A protein surface that mixes greasy side chains with charges and exposed backbone poses an awkward chemical problem: a binder has to cover the nonpolar parts while repaying every polar group for the water it loses. The surface here belonged to subunit B of aspartyl/glutamyl-tRNA(Asn/Gln) amidotransferase, from a metagenome, possibly just one domain of it. The binder was a nanobody. All structures and binding effects below came from computation, not experiment.

Target sequence: MWSTGKDAEAIVKEKGMVQISDASEITGIIDKVIADNPQSVADFKAGKEKAIGFLVGQIMKQTKGRANPEMVNKLLRERL

Starting nanobody: EVQLVESGGGLVQAGGSLRLSCVASGITLGDYMNAWYRQPPGNERDWVATIFGGETYYADSVKGRFTVSRDNAKNTLYLQMNSLEPEDTATYYCWDAYNLIWGQGTLVTVSS

The two are predicted to dock like this:
């Protein structure tokens, strides 16, 4: 994945709270939220459509709202 | 039936303040996640601020100037905007994560 590897100190100071627009930056978070919330996933797959709102909220919480919620919803539905 | 309605926008001089309101009907905002976004003229919709439970988060461009809050008794999300700058000119939208709905927007114009 990434062997960027260094000088985290210099990189950290650039800018912190920009909107995430690259799907690859949130895919790991989406997969983790799916894995950590099996009941909500099961509810959605059983037709409880609003269960996806809980999952979107967990992803947005981990990104601190920096991801576009329409993109998160689309990507989440693709991975369920 | 489910609806979010923003209000409080308008024309304001740079350095001024506005408080936006977003009243929810057909749903209860509760402790889930709500957020404010804005769309500057001719641009895409950008994230502004988020409230989730007792925690709040802000875009770097508004941190220290804007405050998001929620009054559950009035089922209303607020955005207090201070020290407004012309770059804050945009249509502001509220968003509810649980129901995946947007409001209709309220226009804020900041003149120098």
């Amino acid at each position: 994945m990434w062997s960027t590897g260094k000088d985290a100190e210099a990189i950290v100071k650039e800018k912190g709270m920009v909107q995430i627009s690259d799907a690859s930056e949130i895919t790991g978070i989406i997969d983790k939220v799916i894995a950590d919330n099996p009941q909500s996933v099961a509810d959605f797959k059983a037709g409880k459509e609003k269960a996806i709102g809980f999952l979107v909220g967990q992803i947005m919480k981990q990104t601190k709202g920096r991801a576009n919620p329409e993109m998160v919803n689309k990507l989440l539905r693709e991975r369920l | 039936e489910v609806q979010l309605v923003e209000s409080g926008g308008g024309l304001v001089q740079a350095g001024g303040s506005l408080r936006l309101s977003c009243v929810a009907s057909g749903i209860t905002l509760g402790d889930y996640m709500n957020a404010w976004y804005r769309q500057p003229p001719g641009n895409e919709r950008d994230w502004v601020a988020t409230i989730f439970g007792g925690e709040t988060y802000y875009a770097d461009s508004v941190k220290g100037r804007f405050t998001v809050s929620r009054d559950n008794a009035k089922n209303t999300l607020y955005l207090q905007m201070n020290s407004l700058e012309p770059e804050d000119t945009a249509t502001y939208y509220c968003w509810d994560a649980y129901n995946l709905i947007w409001g209709q927007g309220t226009l804020v114009t900041v003149s120098s």

Numbering runs sequentially along each chain, not by an antibody scheme. Residues belong to the binder unless marked as the target's. A script chose the substitutions, applying each set to the best design so far, called the parent sequence.

Trial 1 changed threonine 50 to serine, phenylalanine 52 to tyrosine and tyrosine 57 to arginine in CDR2, and tryptophan 95 to tyrosine in CDR3. The starting nanobody had no reliable pose, so the old residues had no assignable partners. The set was expected to weaken the complex. The variant could not be placed reliably either, leaving no contacts to explain why.

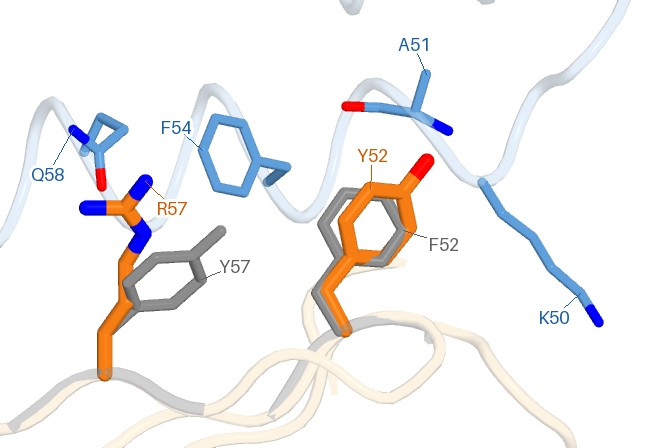
Phenylalanine 52 to tyrosine and tyrosine 57 to arginine with target Lys50, Phe54 and Gln58 (old side chains gray, new ones orange, target residues blue). Each close-up shows one of several predicted models, with close polar atoms joined by dashes; the text goes by what most predictions agree on, which may be fewer bonds.

Trial 2, again from the start, changed methionine 33 to leucine in CDR1, threonine 50 to leucine, tyrosine 57 to proline and tyrosine 98 to histidine in CDR3. This binder was predicted to engage the target about as tightly as the parent sequence, which stayed. Leu33, Leu50 and His98 lay against target Gly57, Met60 and Lys50 respectively, while Pro57 found no steady partner. That packing apparently added little.

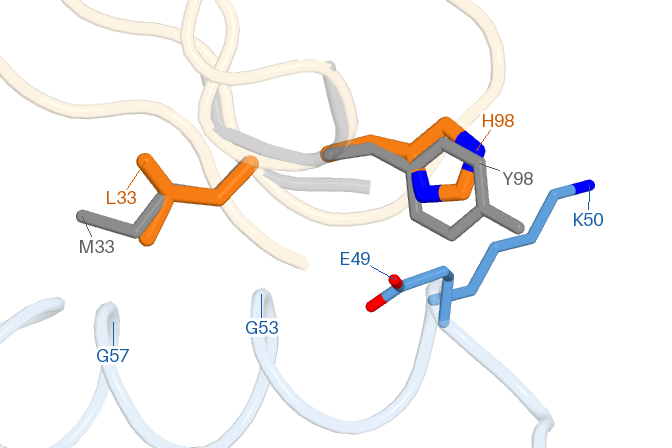
Methionine 33 to leucine and tyrosine 98 to histidine with target Glu49, Lys50, Gly53 and Gly57.

Trial 3 changed phenylalanine 52 to aspartate and alanine 59 to isoleucine in CDR2, and alanine 97 to asparagine and leucine 100 to tyrosine in CDR3, all previously without defined partners. In predicted binding, the variant had a large advantage and became the parent sequence. Asp52 formed a salt bridge with target Lys61, and Ile59 brushed the target loop from Gly16 to Gln19. Asn97 hydrogen-bonded to the backbone of target Gly57, accessible because glycine has no side chain. Tyr100 set its ring against target Val56 and hydrogen-bonded to target Asn73. Matched polar partners plausibly fixed the pose, though no substitution could be credited alone.

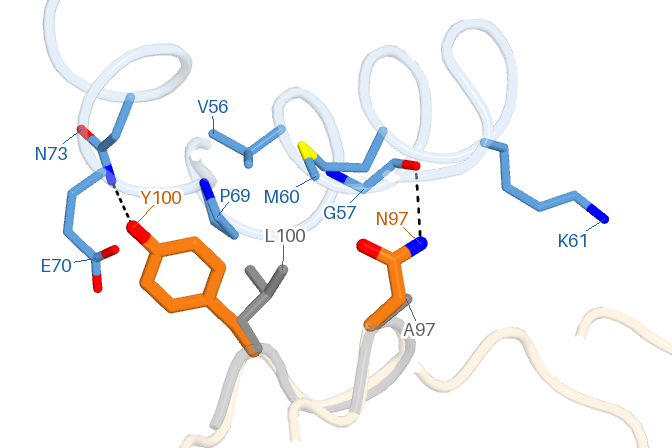
Leucine 100 to tyrosine and alanine 97 to asparagine with target Val56, Gly57, Met60 and Asn73.

Trial 4 changed threonine 50 to tryptophan and tyrosine 58 to aspartate in CDR2. Thr50 had packed against target Lys64 and hydrogen-bonded to its backbone, while Tyr58 grazed target Gly16 and Met17. The pair was expected to weaken the complex greatly. No reliable pose remained, perhaps because an indole could not fit where a small hydroxyl side chain had approached the backbone.

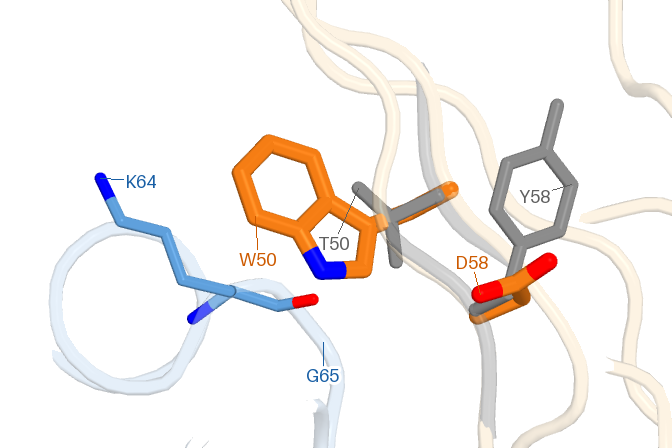
Threonine 50 to tryptophan and tyrosine 58 to aspartate with target Lys64 and Gly65.

Trial 5 changed tyrosine 57 to leucine and tyrosine 58 to glycine. Tyr57 had rested on target Met17 and Lys64, with Tyr58 at the margin. This binder was predicted to hold the target less tightly than the parent sequence. Leu57 kept only the methionine, Gly58 hardly touched it, and Tyr100 slipped off target Val56. Leucine probably lacked the breadth to cover both the methionine and the lysine's hydrocarbon chain.

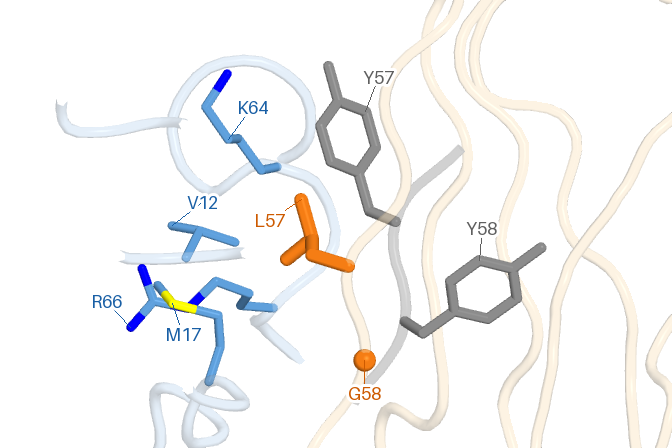
Tyrosine 57 to leucine and tyrosine 58 to glycine with target Met17, Lys64 and Arg66.

Trial 6 changed aspartate 52 to phenylalanine, tyrosine 57 to methionine, asparagine 97 to valine and tyrosine 100 to isoleucine. The old residues had met target Lys61, Met17 and Lys64, Gly57, and Val56 and Asn73, in that order. The modelled advantage went heavily to the parent sequence. The variant had no dependable pose, and its nonpolar replacements could supply neither the salt bridge nor the side-chain hydrogen bonds.

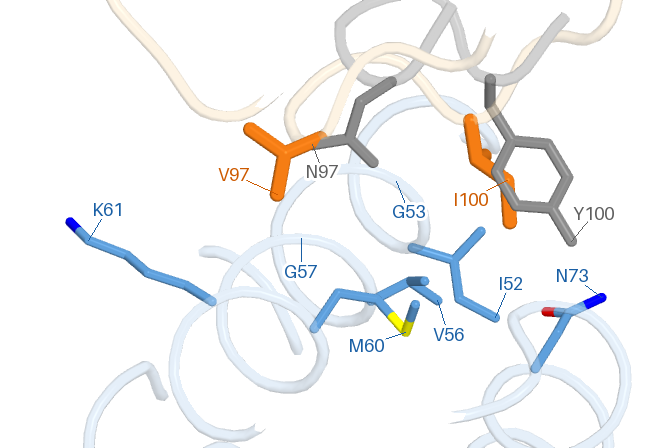
Tyrosine 100 to isoleucine and asparagine 97 to valine with target Val56, Gly57, Met60 and Asn73.

Trial 7 changed aspartate 52 to asparagine, tyrosine 57 to phenylalanine, tyrosine 58 to asparagine and asparagine 97 to valine, at positions facing target Lys61, Met17, Lys64 and Gly57. A much weaker complex was expected. The pose became uncertain. Although the first two substitutions roughly preserved shape, losing the charge at 52 and the amide at 97 may have been too costly.

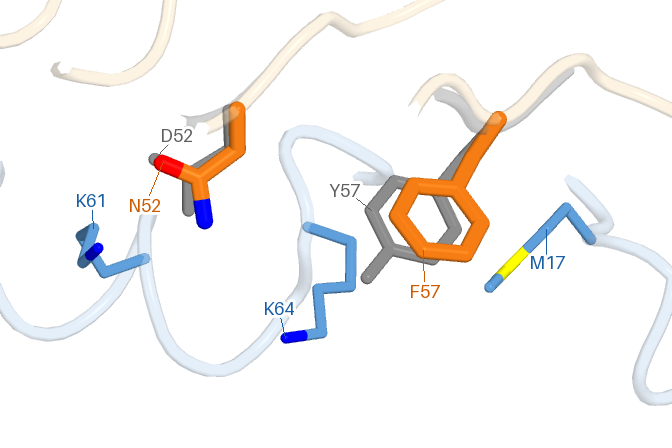
Tyrosine 57 to phenylalanine and aspartate 52 to asparagine with target Met17, Lys61 and Lys64.

Trial 8 changed just aspartate 52 to phenylalanine and tyrosine 57 to methionine, the partners of target Lys61 and of target Met17 and Lys64. The binder was predicted to engage far less tightly than the parent sequence. Phe52 packed against target Lys61 and Met57 reached only target Lys64. Met33 lost target Lys61, while Trp47 gained a hydrogen bond to the backbone of target Gly65. Touching a lysine was apparently a poor substitute for pairing with its charge.

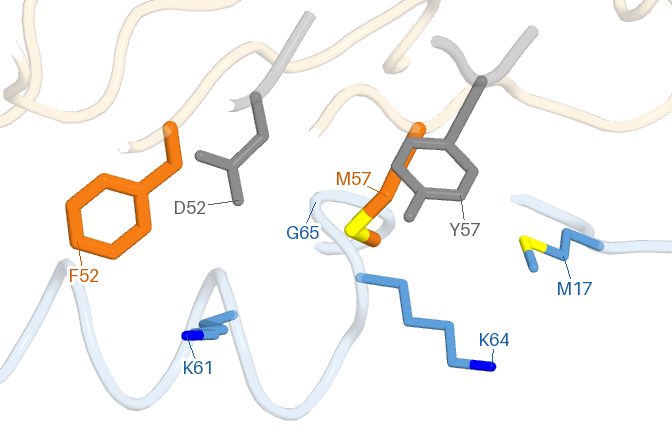
Tyrosine 57 to methionine and aspartate 52 to phenylalanine with target Met17, Lys61 and Lys64.

Trial 9 changed threonine 56 to leucine in CDR2, isoleucine 59 to alanine, asparagine 97 to alanine and tyrosine 100 to leucine. Thr56 had no steady partner, Ile59 skimmed the target's Met17 loop, and the others hydrogen-bonded to target Gly57 and Asn73. Predicted binding strongly favored the parent sequence. The pose shifted: Leu56 and Ala59 made no steady contact, and Ala97 and Leu100 only grazed target Gly53 and Asn73. Trp95 picked up target Met60, but Tyr37 and Trp47 lost hydrogen bonds and Thr50 its packing, suggesting that the CDR3 polar groups had helped align the whole face.

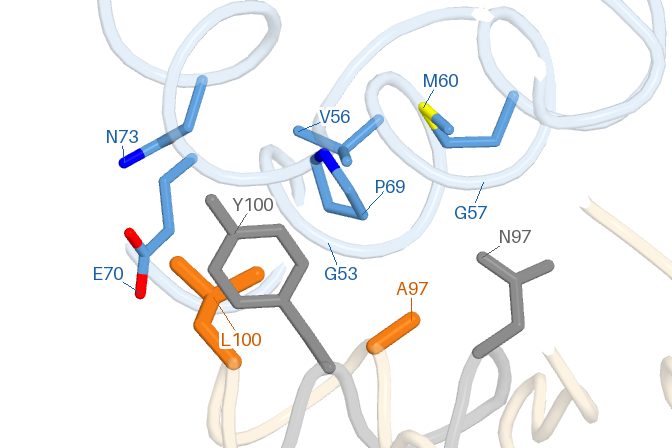
Tyrosine 100 to leucine and asparagine 97 to alanine with target Gly53, Val56, Gly57 and Asn73.

Trial 10 changed methionine 33 to tyrosine, aspartate 52 to glutamate, tryptophan 95 to phenylalanine and tyrosine 100 to asparagine. Met33 had lain on target Met60 and Lys61 and Trp95 on target Pro69, while the others bonded to target Lys61 and Asn73. The set was expected to weaken the complex sharply. No trustworthy pose emerged, so keeping a negative charge at 52 was evidently not enough amid these changes.

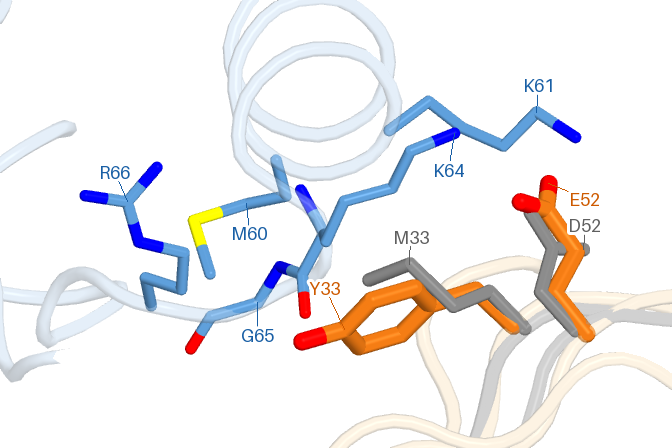
Methionine 33 to tyrosine and aspartate 52 to glutamate with target Met60, Lys61 and Lys64.

Trial 11 changed tyrosine 57 to arginine and tyrosine 100 to asparagine, replacing the rings on target Met17 and Lys64 and on target Val56. This binder was predicted to engage much less tightly than the parent sequence. It had no settled pose. Arginine may have been unwelcome beside a lysine, and asparagine was probably too short to do tyrosine's job.

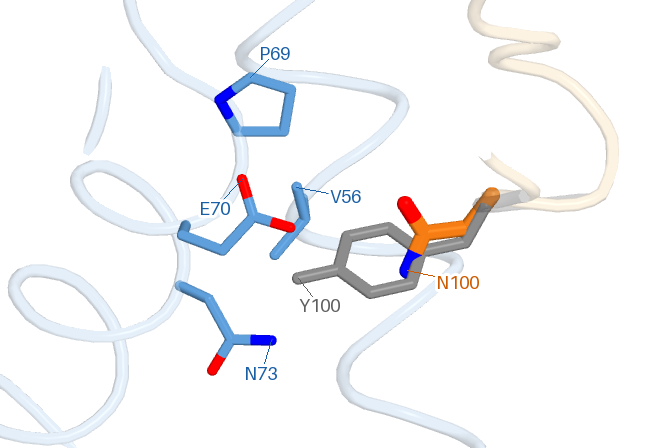
Tyrosine 100 to asparagine with target Val56, Pro69, Glu70 and Asn73.

Trial 12 changed threonine 50 to serine, tyrosine 57 to glutamate, tyrosine 58 to leucine and tyrosine 100 to phenylalanine. The first three had contacted target Lys64 or Met17, and Tyr100 target Val56 and Asn73. The computed advantage lay firmly with the parent sequence. The variant could not be placed with confidence. Losing the ring at 57 and the hydroxyl at 100 were both plausible causes.

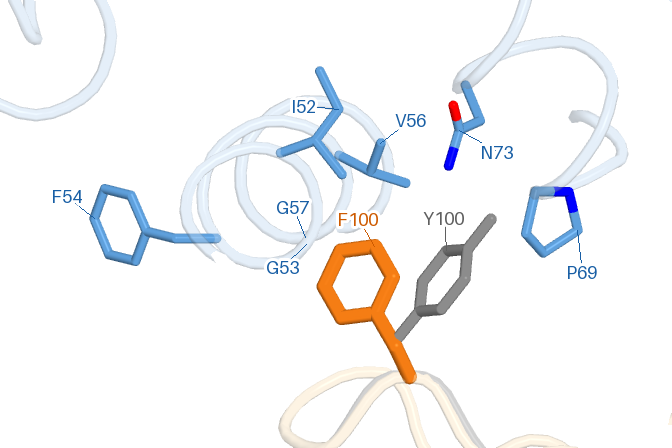
Tyrosine 100 to phenylalanine with target Val56, Gly57, Pro69 and Asn73.

Trial 13 changed asparagine 34 to methionine in CDR1, isoleucine 59 to alanine, asparagine 97 to leucine and tyrosine 100 to leucine. Asn34 had no steady partner, Ile59 skirted the target's Met17 loop, and the others bonded to target Gly57 and Asn73. The complex was expected to be far weaker. Met34 stayed out of contact and Ala59 grazed target Met17, while Leu97 packed on target Met60 and Leu100 on target Gly53 and Val56. Asp52 switched from target Lys61 to Lys64, and Tyr37 lost its bond to the backbone of target Ala67. New greasy contacts seemingly could not repay the lost hydrogen bonds.

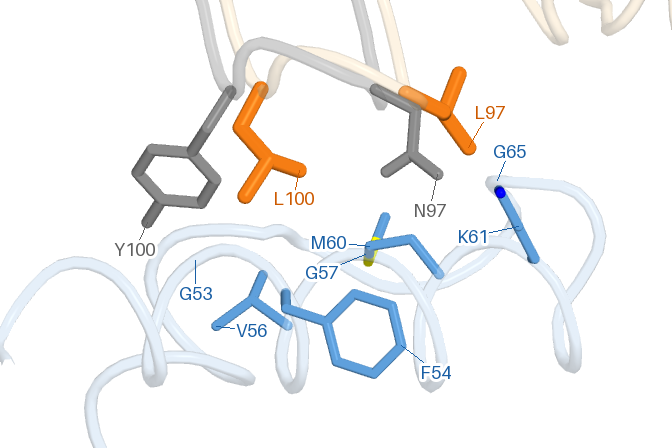
Tyrosine 100 to leucine and asparagine 97 to leucine with target Gly53, Val56, Gly57 and Met60.

Trial 14 changed tyrosine 32 to glycine in CDR1 and tyrosine 58 to lysine. Tyr32 had no steady contact, and Tyr58 only brushed target Gly16 and Met17. This binder was predicted to engage more tightly and became the parent sequence. Gly32 had no partner and Lys58 scarcely reached target Met17, but Tyr100 gained a hydrogen bond to target Glu70. The substituted residues' own contacts did not explain the gain, which may have been indirect.

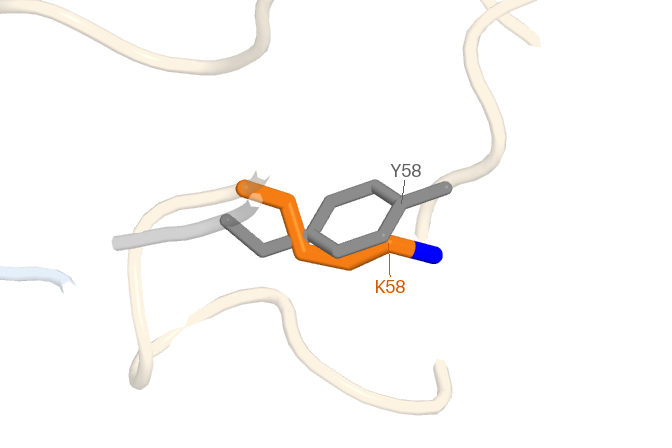
Tyrosine 58 to lysine, with no target residue near enough to be drawn.

Trial 15 changed tyrosine 57 to glutamine, lysine 58 to valine, tryptophan 95 to isoleucine and tyrosine 100 to histidine. Lys58 had been peripheral, while the aromatics covered target Met17, Lys64, Pro69 and Val56. Predicted binding favored the parent sequence by a wide margin. No reliable pose survived, probably because so much ring surface went at once.

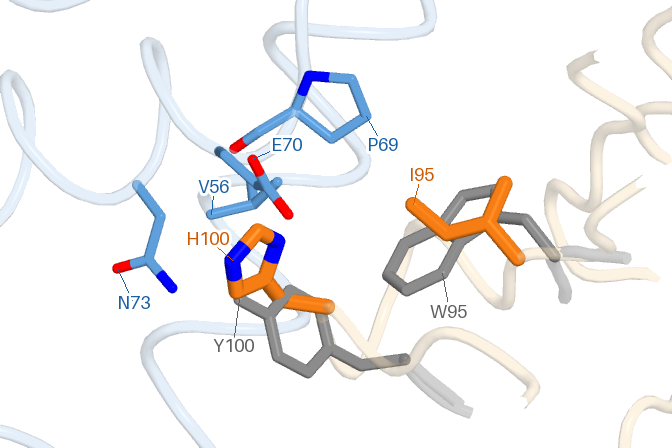
Tyrosine 100 to histidine and tryptophan 95 to isoleucine with target Val56, Pro69, Glu70 and Asn73.

Trial 16 changed tyrosine 57 to tryptophan and asparagine 97 to tyrosine. Tyr57 had covered target Met17 and Lys64, and Asn97 had bonded to target Gly57 while touching target Met60. The pair was expected to weaken the complex greatly. Trp57 kept its partners and added target Lys15, and Tyr97 lay on target Met60 and Gly65. Arg45 paired with target Glu70, but Asp52 lost its salt bridge and Tyr100 its bond to that glutamate. The bulkier rings seemed to disturb the polar pairings.

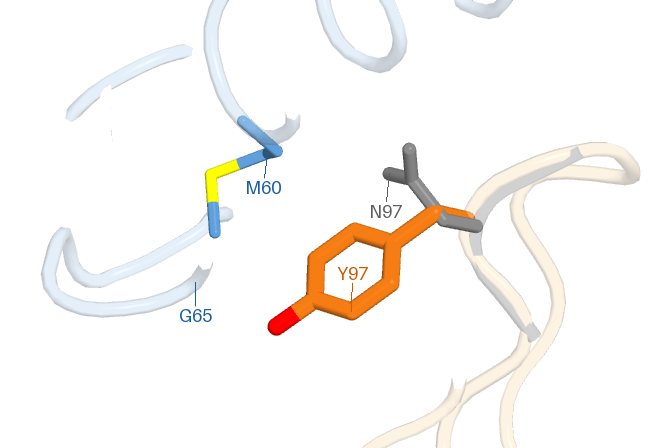
Asparagine 97 to tyrosine with target Met60 and Gly65.

Trial 17 changed isoleucine 59 to leucine and asparagine 97 to alanine, which had respectively skimmed target Met17 to Gln19 and bonded to target Gly57. The binder was predicted to hold far less tightly than the parent sequence. Leu59 packed on target Val18, and Ala97 hardly reached target Gly57. Framework residues gained contacts with target Gln19 and Glu70, but Tyr37, Asp52 and Tyr100 each lost a polar link. As in trial 9, removing the amide may have let the binder slip.

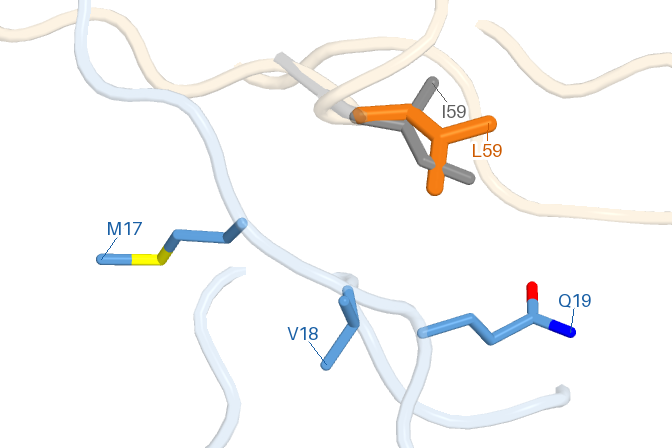
Isoleucine 59 to leucine with target Met17, Val18 and Gln19.

Trial 18 changed aspartate 52 to phenylalanine and isoleucine 59 to alanine, the partner of target Lys61 and a light contact with the target's Met17 loop. The parent sequence had a large predicted advantage. Phe52 again merely packed on the lysine, Ala59 grazed target Met17, and Tyr100 lost its bond to target Glu70 and its packing on target Asn73. Together with trial 8, this pointed to the salt bridge as important.

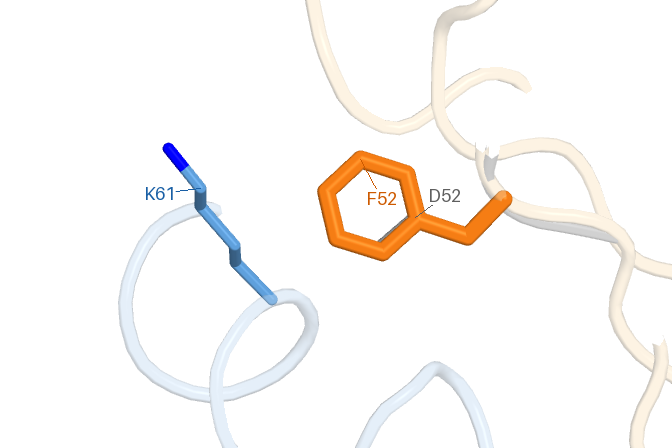
Aspartate 52 to phenylalanine with target Lys61.

Trial 19 changed aspartate 52 to valine, tyrosine 57 to glutamate, asparagine 97 to tyrosine and tyrosine 100 to asparagine. These positions had held target Lys61, Met17 and Lys64, Gly57 and Met60, and Val56, Glu70 and Asn73. The set was expected to weaken the complex severely. No dependable pose was found, presumably because both CDR2 and CDR3 lost their anchors.

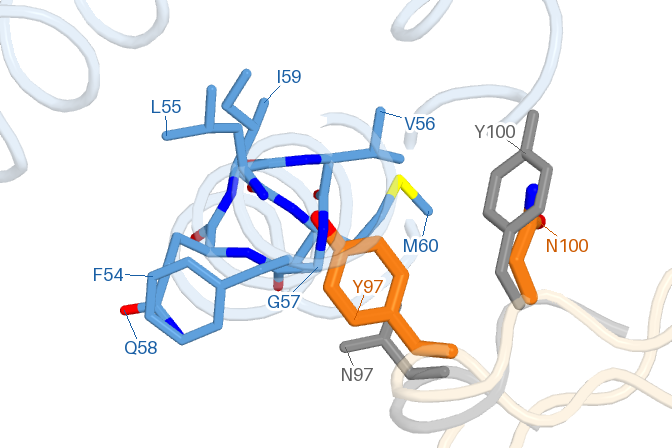
Asparagine 97 to tyrosine and tyrosine 100 to asparagine with target Val56, Gly57 and Met60.

The best design was that of trial 14, which also carried the substitutions of trial 3. It was predicted to bind far better than the start, with moderate confidence in the modelled interface.

Final nanobody: EVQLVESGGGLVQAGGSLRLSCVASGITLGDGMNAWYRQPPGNERDWVATIDGGETYKIDSVKGRFTVSRDNAKNTLYLQMNSLEPEDTATYYCWDNYNYIWGQGTLVTVSS

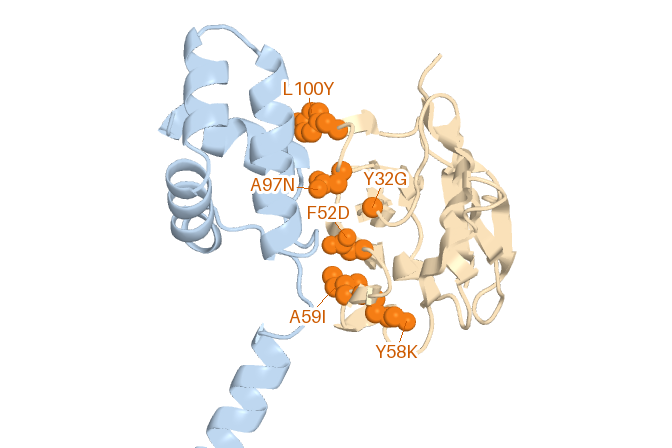
The final complex, with the target pale blue, the binder pale orange and side chains that differ from the start as orange spheres.

The predictions favored a binder that combined packing with well-placed polar groups, though no position was tested alone. They favored aspartate at 52 for target Lys61, asparagine at 97 for the backbone of target Gly57, and tyrosine at 100 to cover target Val56 while bonding to target Glu70 and Asn73. Around these sat a small hydroxyl at Thr50 for the backbone of target Lys64, a ring at Tyr57 across target Met17 and Lys64, flexible Met33 on target Met60, and Trp95 on target Pro69.

The unchanged framework also carried much of the modelled interface. Tyr37 bonded to the backbone of target Gly65 and Ala67, Arg45 to target Asn68, and Trp102 to target Glu70, while Trp47 and Asp60 held the target's Met17 loop. The peripheral positions 32 and 58 had room for change. The predictions argued against trading the polar anchors for hydrophobic side chains, adding bulk at 50 or 97, or giving up the tyrosines at 57 and 100, even when the replacement made new contacts.